The target is redox-active disulfide protein 1 from the Methanomada group of archaea, and the sequence used may be one domain of it. Its binding site consists mostly of loops, with parts of helices and a strand, and is rich in methionine. The binder is a nanobody.

Target sequence: MVKVEVFTSPMCPHCPAAKRVVEEVAKEMPIEVEYIDVTQNPQKAMEYGIMAVPTIVIDGEIEFIGAPTKEALIEAIKKRL

Starting nanobody: EVQLVESGGGLVQPGGSLTLSCAASGFTIRNYNLAWYRQAPGKKRELVAGVFVDGLRYYMDSVKGRFTISRDNAKNSVYLQMNSLRAEDTAVYYCAAYDARRPREEPDYWGQGTLVTVSS

A model of the two together, with the target as the first chain:
Amino acid sequence: MVKVEVFTSPMCPHCPAAKRVVEEVAKEMPIEVEYIDVTQNPQKAMEYGIMAVPTIVIDGEIEFIGAPTKEALIEAIKKRL
Amino acid sequence: EVQLVESGGGLVQPGGSLTLSCAASGFTIRNYNLAWYRQAPGKKRELVAGVFVDGLRYYMDSVKGRFTISRDNAKNSVYLQMNSLRAEDTAVYYCAAYDARRPREEPDYWGQGTLVTVSS
Repeated sequence: MVKVEVFTSPMCPHCPAAKRVVEEVAKEMPIEVEYIDVTQNPQKAMEYGIMAVPTIVIDGEIEFIGAPTKEALIEAIKKRL
Repeated sequence: EVQLVESGGGLVQPGGSLTLSCAASGFTIRNYNLAWYRQAPGKKRELVAGVFVDGLRYYMDSVKGRFTISRDNAKNSVYLQMNSLRAEDTAVYYCAAYDARRPREEPDYWGQGTLVTVSS
């Protein structure tokens, strides 16, 4: 199952948009979604060198910085299927 | 006219302390995530520490407990306090700024760097 990790923070203005897109795609595709609040797990964010939120990591690779379009997210997931 | 200017580098003995400063001009840091990177001769530039707009701070493992990043939005500056310095901390240190409202992979701005040499 393709794993999608969404790195967020409490004061992130674009994180709600990224969450909506990811949730819409999860209704259509078999993905495992994990939301990672960087204030609660800063070491995981550091392991990827994340300095911007939202950041979307797919199967261990950073794919999007900022909120993607639904179409772009679907396309990126399809490359791993 | 946008600039990040690092200062405070120099020669210091092992076990010593040094404070790096990075002053921003031409923009306000309030909406930026800020980072210190370093590059030793012949090595890749590496992220040392970061501070987000919401106050989150994090550090590479080798500097954790020794280095402290901080920001002062009123002074438009970011700092790196370096304690218990070691020879392997010798590098050019760079300040970097990421616009938190327009997330990108690369920083929007880089400083020119300040040299830190840890040597007896």

Residues are numbered sequentially along each chain, with no antibody numbering scheme. In the starting complex, target M51 lies among binder N33, A35, L47, F52, Y58 and Y98. The binder's CDR2 loop also reaches target S9, M11 and the stretch from V38 to M46, while CDR3 meets target H14, V53, I65 and G66.

Every structure and outcome here reflects a computed view of the interface, and none comes from an experiment. In each round a script mutates the reference, meaning the best design so far.

Round 1 makes N33S in CDR1, where the asparagine hydrogen-bonds to the backbone of target M51. The variant is predicted to bind far more weakly. It yields no trustworthy pose, but serine is shorter and probably cannot reach the same backbone partner.

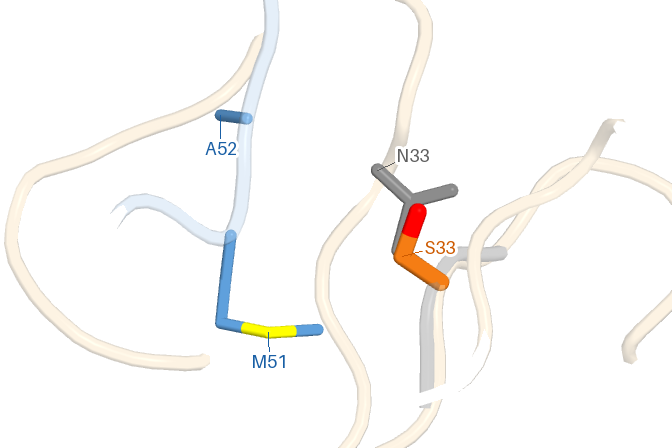
N33S laid onto the reference pose near target M51 and A52, with the old side chain gray, the new one orange and target residues blue. These views use one predicted model apiece and draw its polar contacts as dashes; the discussion ignores those that don't recur across predictions.

Round 2 tries F52L in CDR2, replacing a ring that rests against target M51 and V53. This is expected to hurt. The leucine cannot be placed with confidence, though it plausibly covers these two nonpolar side chains less well than a broad aromatic face.

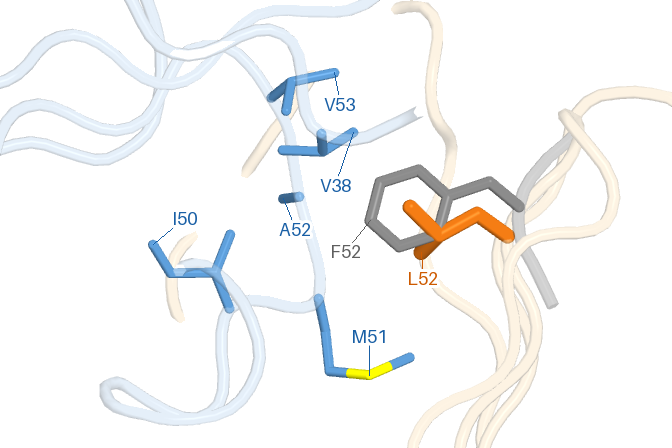
F52L with target V38, I50, M51, A52 and V53.

Round 3 combines A35V+Y58F. Binder A35 touches target M51, while Y58 lies against target M46 and M51 and hydrogen-bonds to the backbone of target I50. The pair is predicted to impair binding severely, and its geometry is uncertain. Valine may crowd the methionine and phenylalanine lacks the bonding hydroxyl, but this round cannot separate the two effects.

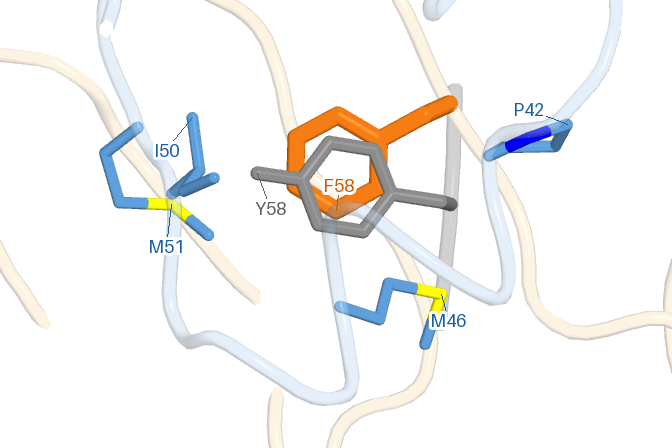
Y58F with target P42, M46, I50 and M51.

In round 4, A35Y+R104L changes the same alanine beside target M51 and a CDR3 arginine that only grazes target A52 and I65. Much weaker binding is predicted, with no dependable model of the complex. A tyrosine may not fit where a methyl group sat, although losing the arginine could also contribute.

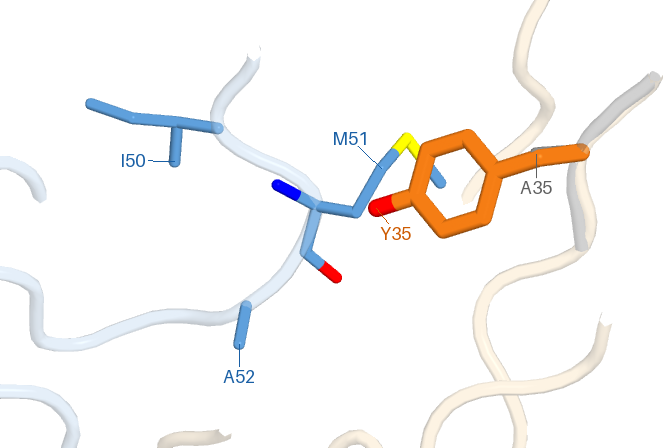
A35Y laid onto the reference pose near target I50, M51 and A52.

Round 5, N33S+R104G, alters the residue bonded to the backbone of target M51 and the arginine at the fringe of target A52 and I65. Together the mutations are expected to hurt, and the new contacts are unresolved. The penalty is milder than for N33S alone, a difference the contacts do not explain.

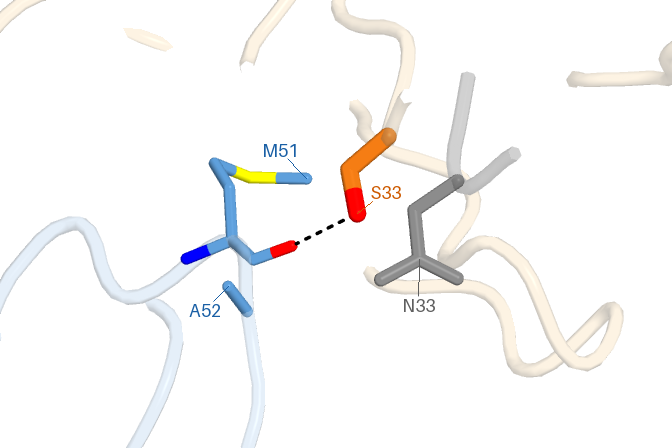
N33S beside target M51 and A52.

Round 6 introduces R101L in CDR3, at a residue whose backbone hydrogen-bonds to target H14. Predicted binding is about the same, so the arginine stays. Leucine makes the same bond, which probably explains the tolerance: a main-chain contact can survive a change of side chain.

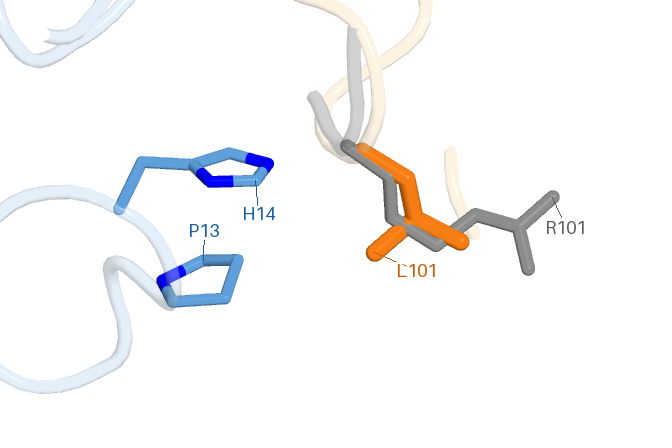
R101L with target P13 and H14.

Round 7 applies Y58H to the tyrosine that meets target M46 and M51 and bonds to the backbone of target I50. The mutation is expected neither to help nor to hurt, and is not kept. Histidine loses the hydrogen bond but retains both methionine contacts and adds target P42 and A45. The wider packing may offset the loss.

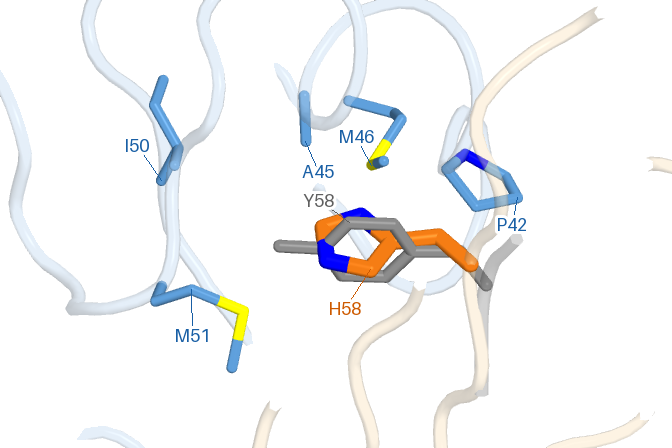
Y58H among target P42, A45, M46, I50 and M51.

Round 8 makes R104G alone, removing the side chain that brushes target A52 and I65. The variant is predicted to bind more weakly and has no reliable pose. Such faint contacts hardly account for the result, but glycine may loosen CDR3 and make its bound shape costlier to adopt.

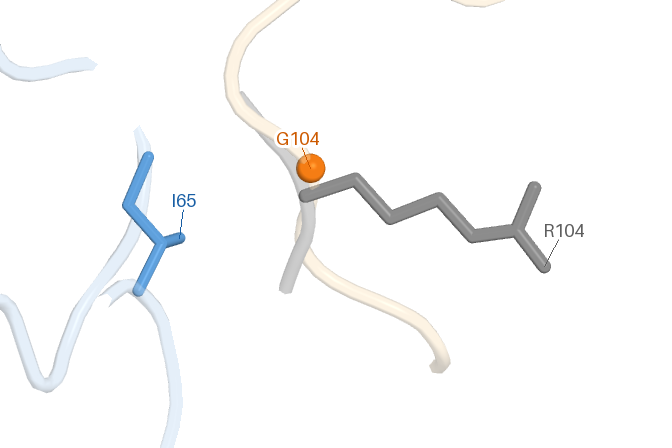
R104G near target I65.

Round 9 turns to Y98I, at a CDR3 tyrosine that presses against target M51. It is predicted to impair binding. Where the isoleucine would sit is unclear, but a shorter, branched side chain probably leaves that side of the methionine less covered.

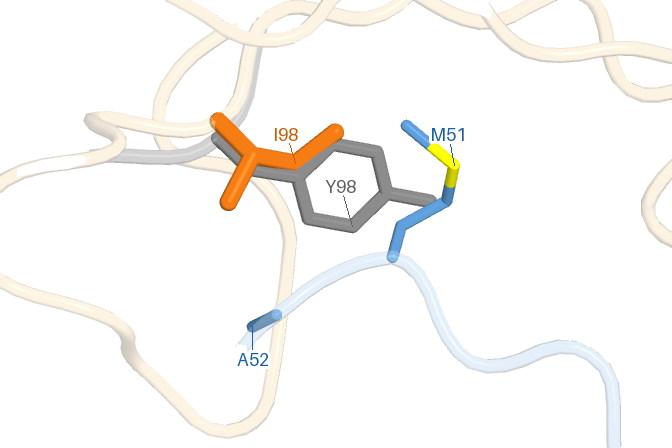
Y98I with target M51 and A52.

In round 10, N33T puts threonine in place of the asparagine bonded to the backbone of target M51. Weaker binding is predicted, again without a convincing arrangement of the two proteins. Both serine and threonine can form hydrogen bonds, so the position seems to need the reach and geometry of the amide.

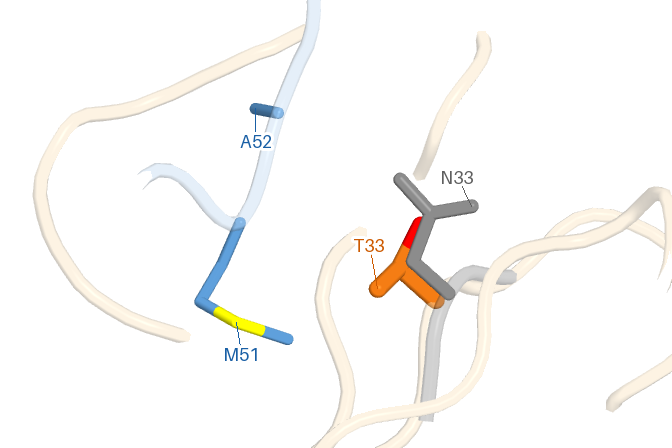
N33T next to target M51 and A52.

Round 11 isolates Y58F, at the tyrosine that contacts target M46, M51 and the I50 backbone. This is expected to hurt, though less than A35V+Y58F, suggesting that valine adds its own cost in round 3. The pose is uncertain. Histidine manages without the hydrogen bond, so phenylalanine may suffer because it loses the bond and gains nothing in exchange.

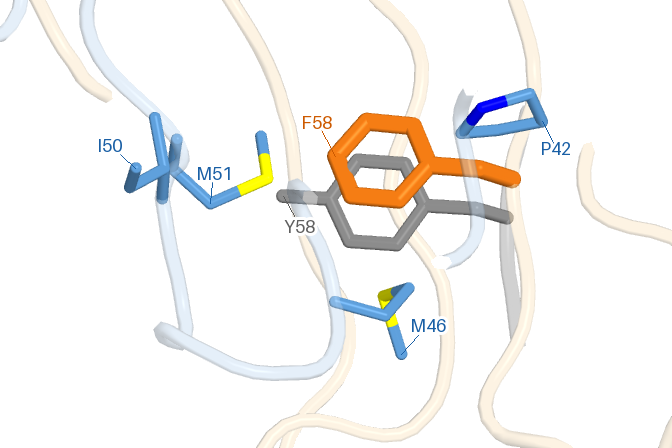
Y58F alongside target P42, M46, I50 and M51.

Round 12 makes A100I in CDR3, where the alanine has only a glancing contact with target V53. The variant is predicted to bind far more tightly and becomes the reference. Isoleucine lightly touches target M11 and P13, and binder D54 gains a hydrogen bond to the backbone of target M11. The direct contacts seem too slight for so large a gain, so the added bulk may help seat the binder against this target loop.

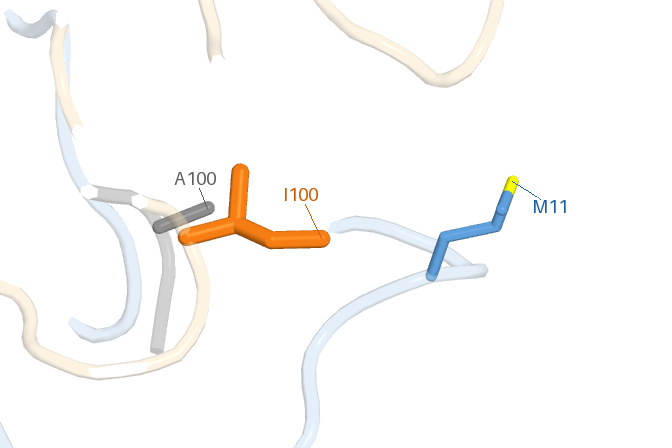
A100I near target M11.

Round 13 adds D54K to the design carrying A100I. This CDR2 aspartate hydrogen-bonds to target S9 and the M11 backbone, and lies against target M11 and T39. The mutation is predicted to impair binding greatly, leaving no credible pose. Lysine reverses the charge and its side chain cannot accept hydrogen bonds, a likely mismatch for a loop offering hydroxyl and backbone donors.

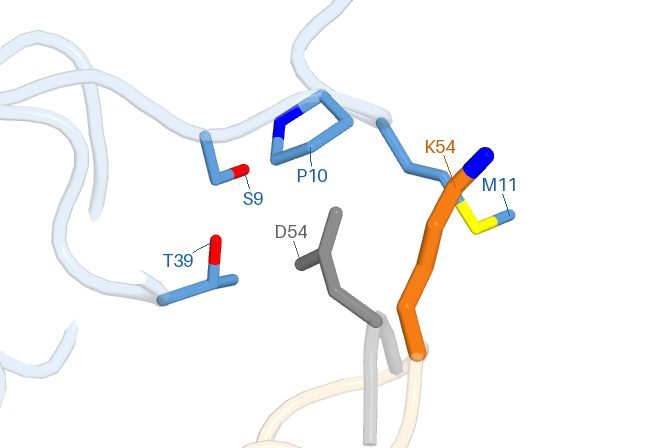
D54K laid onto the reference pose near target S9, P10, M11 and T39.

Round 14 repeats F52L on the current reference, in which the ring contacts target V38, M51 and V53. It is expected to hurt badly. Leucine only skims target S9, V38, T39 and M51, and a new contact between binder Y58 and target P42 apparently does not compensate. The loss of close packing suggests that the ring fills a space leucine cannot.

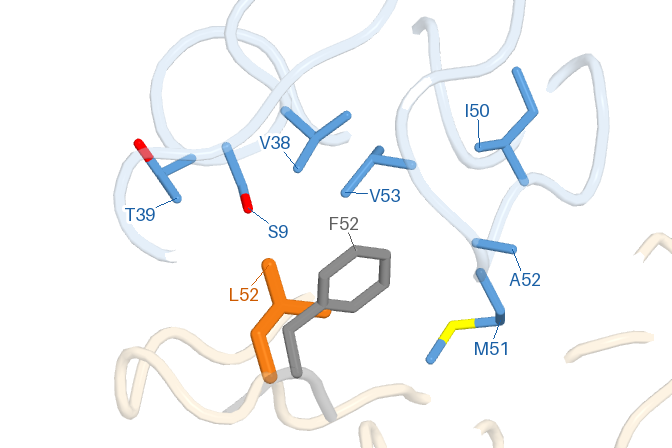
F52L with target S9, V38, T39 and I50 through V53.

Round 15 pairs D54E+Y58L. The aspartate bonds to target S9 and the M11 backbone, while the tyrosine meets target M46, M51 and the I50 backbone. The pair is predicted to improve binding, and both mutations enter the reference. Glutamate keeps both hydrogen bonds and adds packing against target P10. Leucine settles on target P42 and M46, giving up I50 and M51. A longer acid may fit the loop better, and leucine may suit the nonpolar helix surface, but neither can be credited separately.

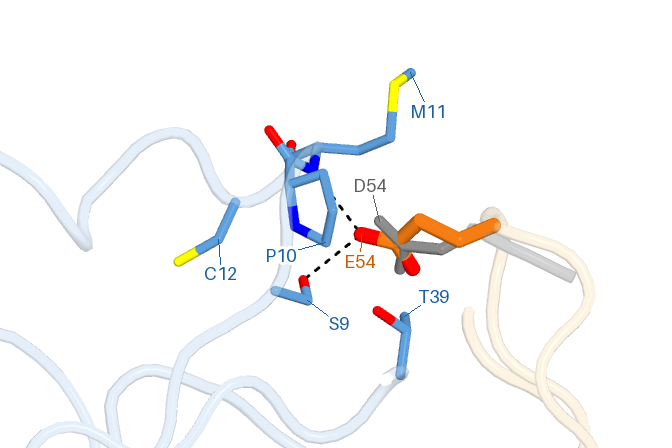
D54E with target S9, P10, M11, C12 and T39.

Round 16 tries A35Q, at the alanine touching target M51. The variant is predicted to bind much more weakly. Glutamine still contacts the methionine, and binder Y98 now reaches target A52, so the contacts alone do not explain the decline. Every larger residue tried here accompanies a large predicted loss, which points to limited room. Burying a polar amide could add to the cost.

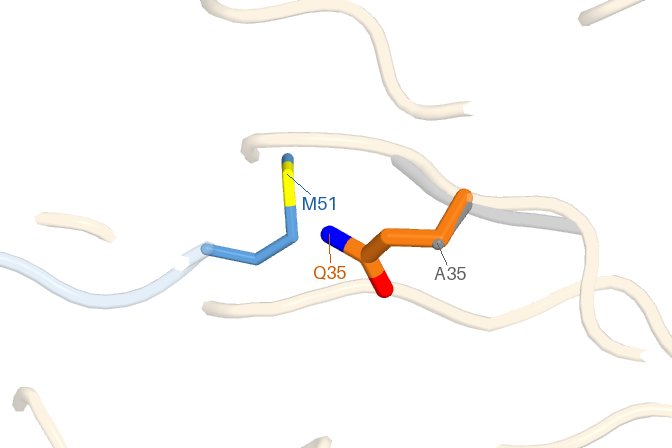
A35Q beside target M51.

In round 17, L56I changes a CDR2 leucine that lies across target V38, T39 and P42. This is expected to help, and it is carried forward. Isoleucine keeps target T39 and P42 but leaves V38, while binder F52 regains contact with target V53. The different branching may let the nearby ring settle better.

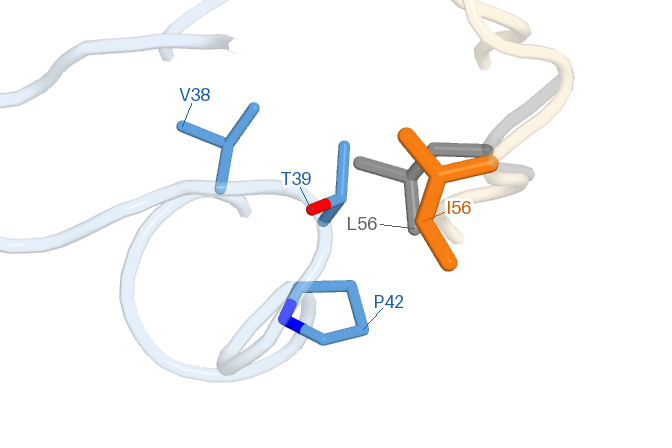
L56I with target V38, T39 and P42.

Round 18 makes P103L, at a CDR3 proline nestled against target H14, V53 and G66. It is predicted to impair binding. Leucine holds on to target H14 and G66, but both it and binder F52 lose target V53. Proline's compact, rigid ring probably supports the loop shape as well as the local fit.

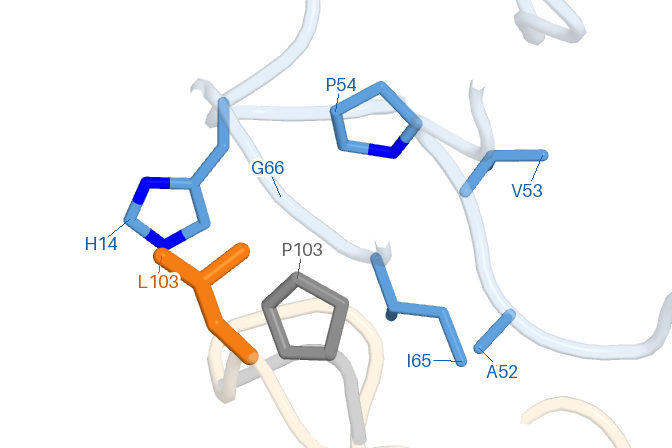
P103L among target H14, A52, V53, P54, I65 and G66.

Round 19 applies F52V to the ring spanning target V38, M51 and V53. The variant is predicted to bind more weakly. Valine makes only marginal contact with target V38 and T39 and, like leucine, seems too small to bridge this nonpolar patch.

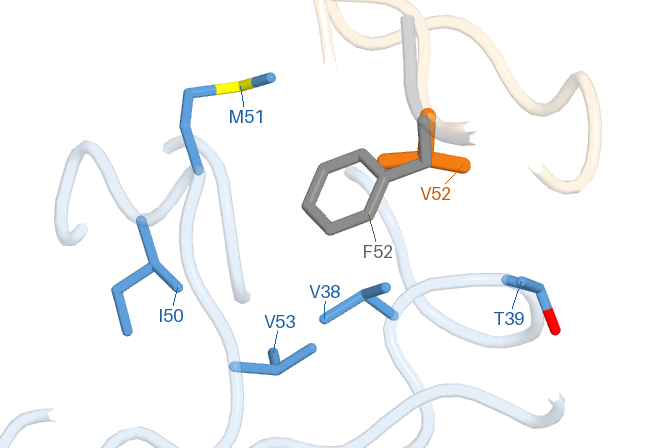
F52V with target V38, T39, I50, M51 and V53.

The best design overall carries D54E+L56I+Y58L+A100I. It is predicted to bind far more tightly than the starting nanobody, and its interface is modelled with confidence.

Final nanobody: EVQLVESGGGLVQPGGSLTLSCAASGFTIRNYNLAWYRQAPGKKRELVAGVFVEGIRLYMDSVKGRFTISRDNAKNSVYLQMNSLRAEDTAVYYCAAYDIRRPREEPDYWGQGTLVTVSS

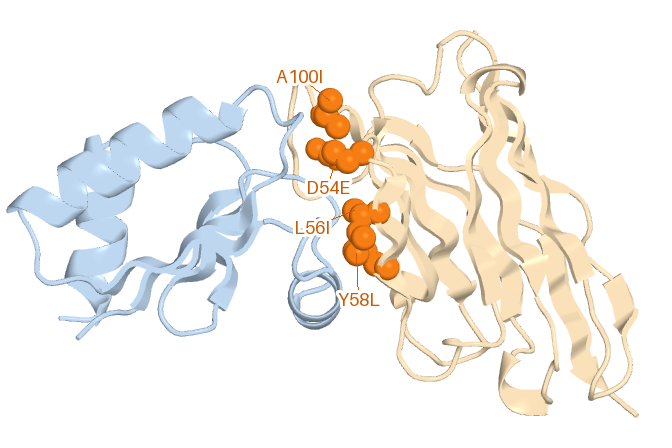
The whole final complex, with the target pale blue, the binder pale orange and side chains that differ from the start as orange spheres.

The predictions favor a binder that encloses target M51. That means asparagine at binder position 33 to bond to its backbone, a small alanine at 35, and aromatic rings at 52 and 98. Framework L47 completes the enclosure, and binder D61 and K64 hydrogen-bond to target Q43, though these three positions are untested.

Around this core, the predictions favor an acidic residue at binder position 54 to bond to target S9 and the M11 backbone. They prefer isoleucine at 100, which brings the largest gain and in the final complex rests against target P13. Isoleucine at 56 and leucine at 58, the latter tested only with D54E, cover target T39, P42 and M46. In CDR3, proline at 103 and arginine at 104 are best retained, whereas position 101 bonds through its backbone and tolerates leucine.

The changes to avoid, by the same predictions, are short hydroxyl side chains at binder position 33, added bulk at 35, aliphatic replacements at 52 or 98, lysine at 54, phenylalanine at 58, leucine at 103 and glycine at 104.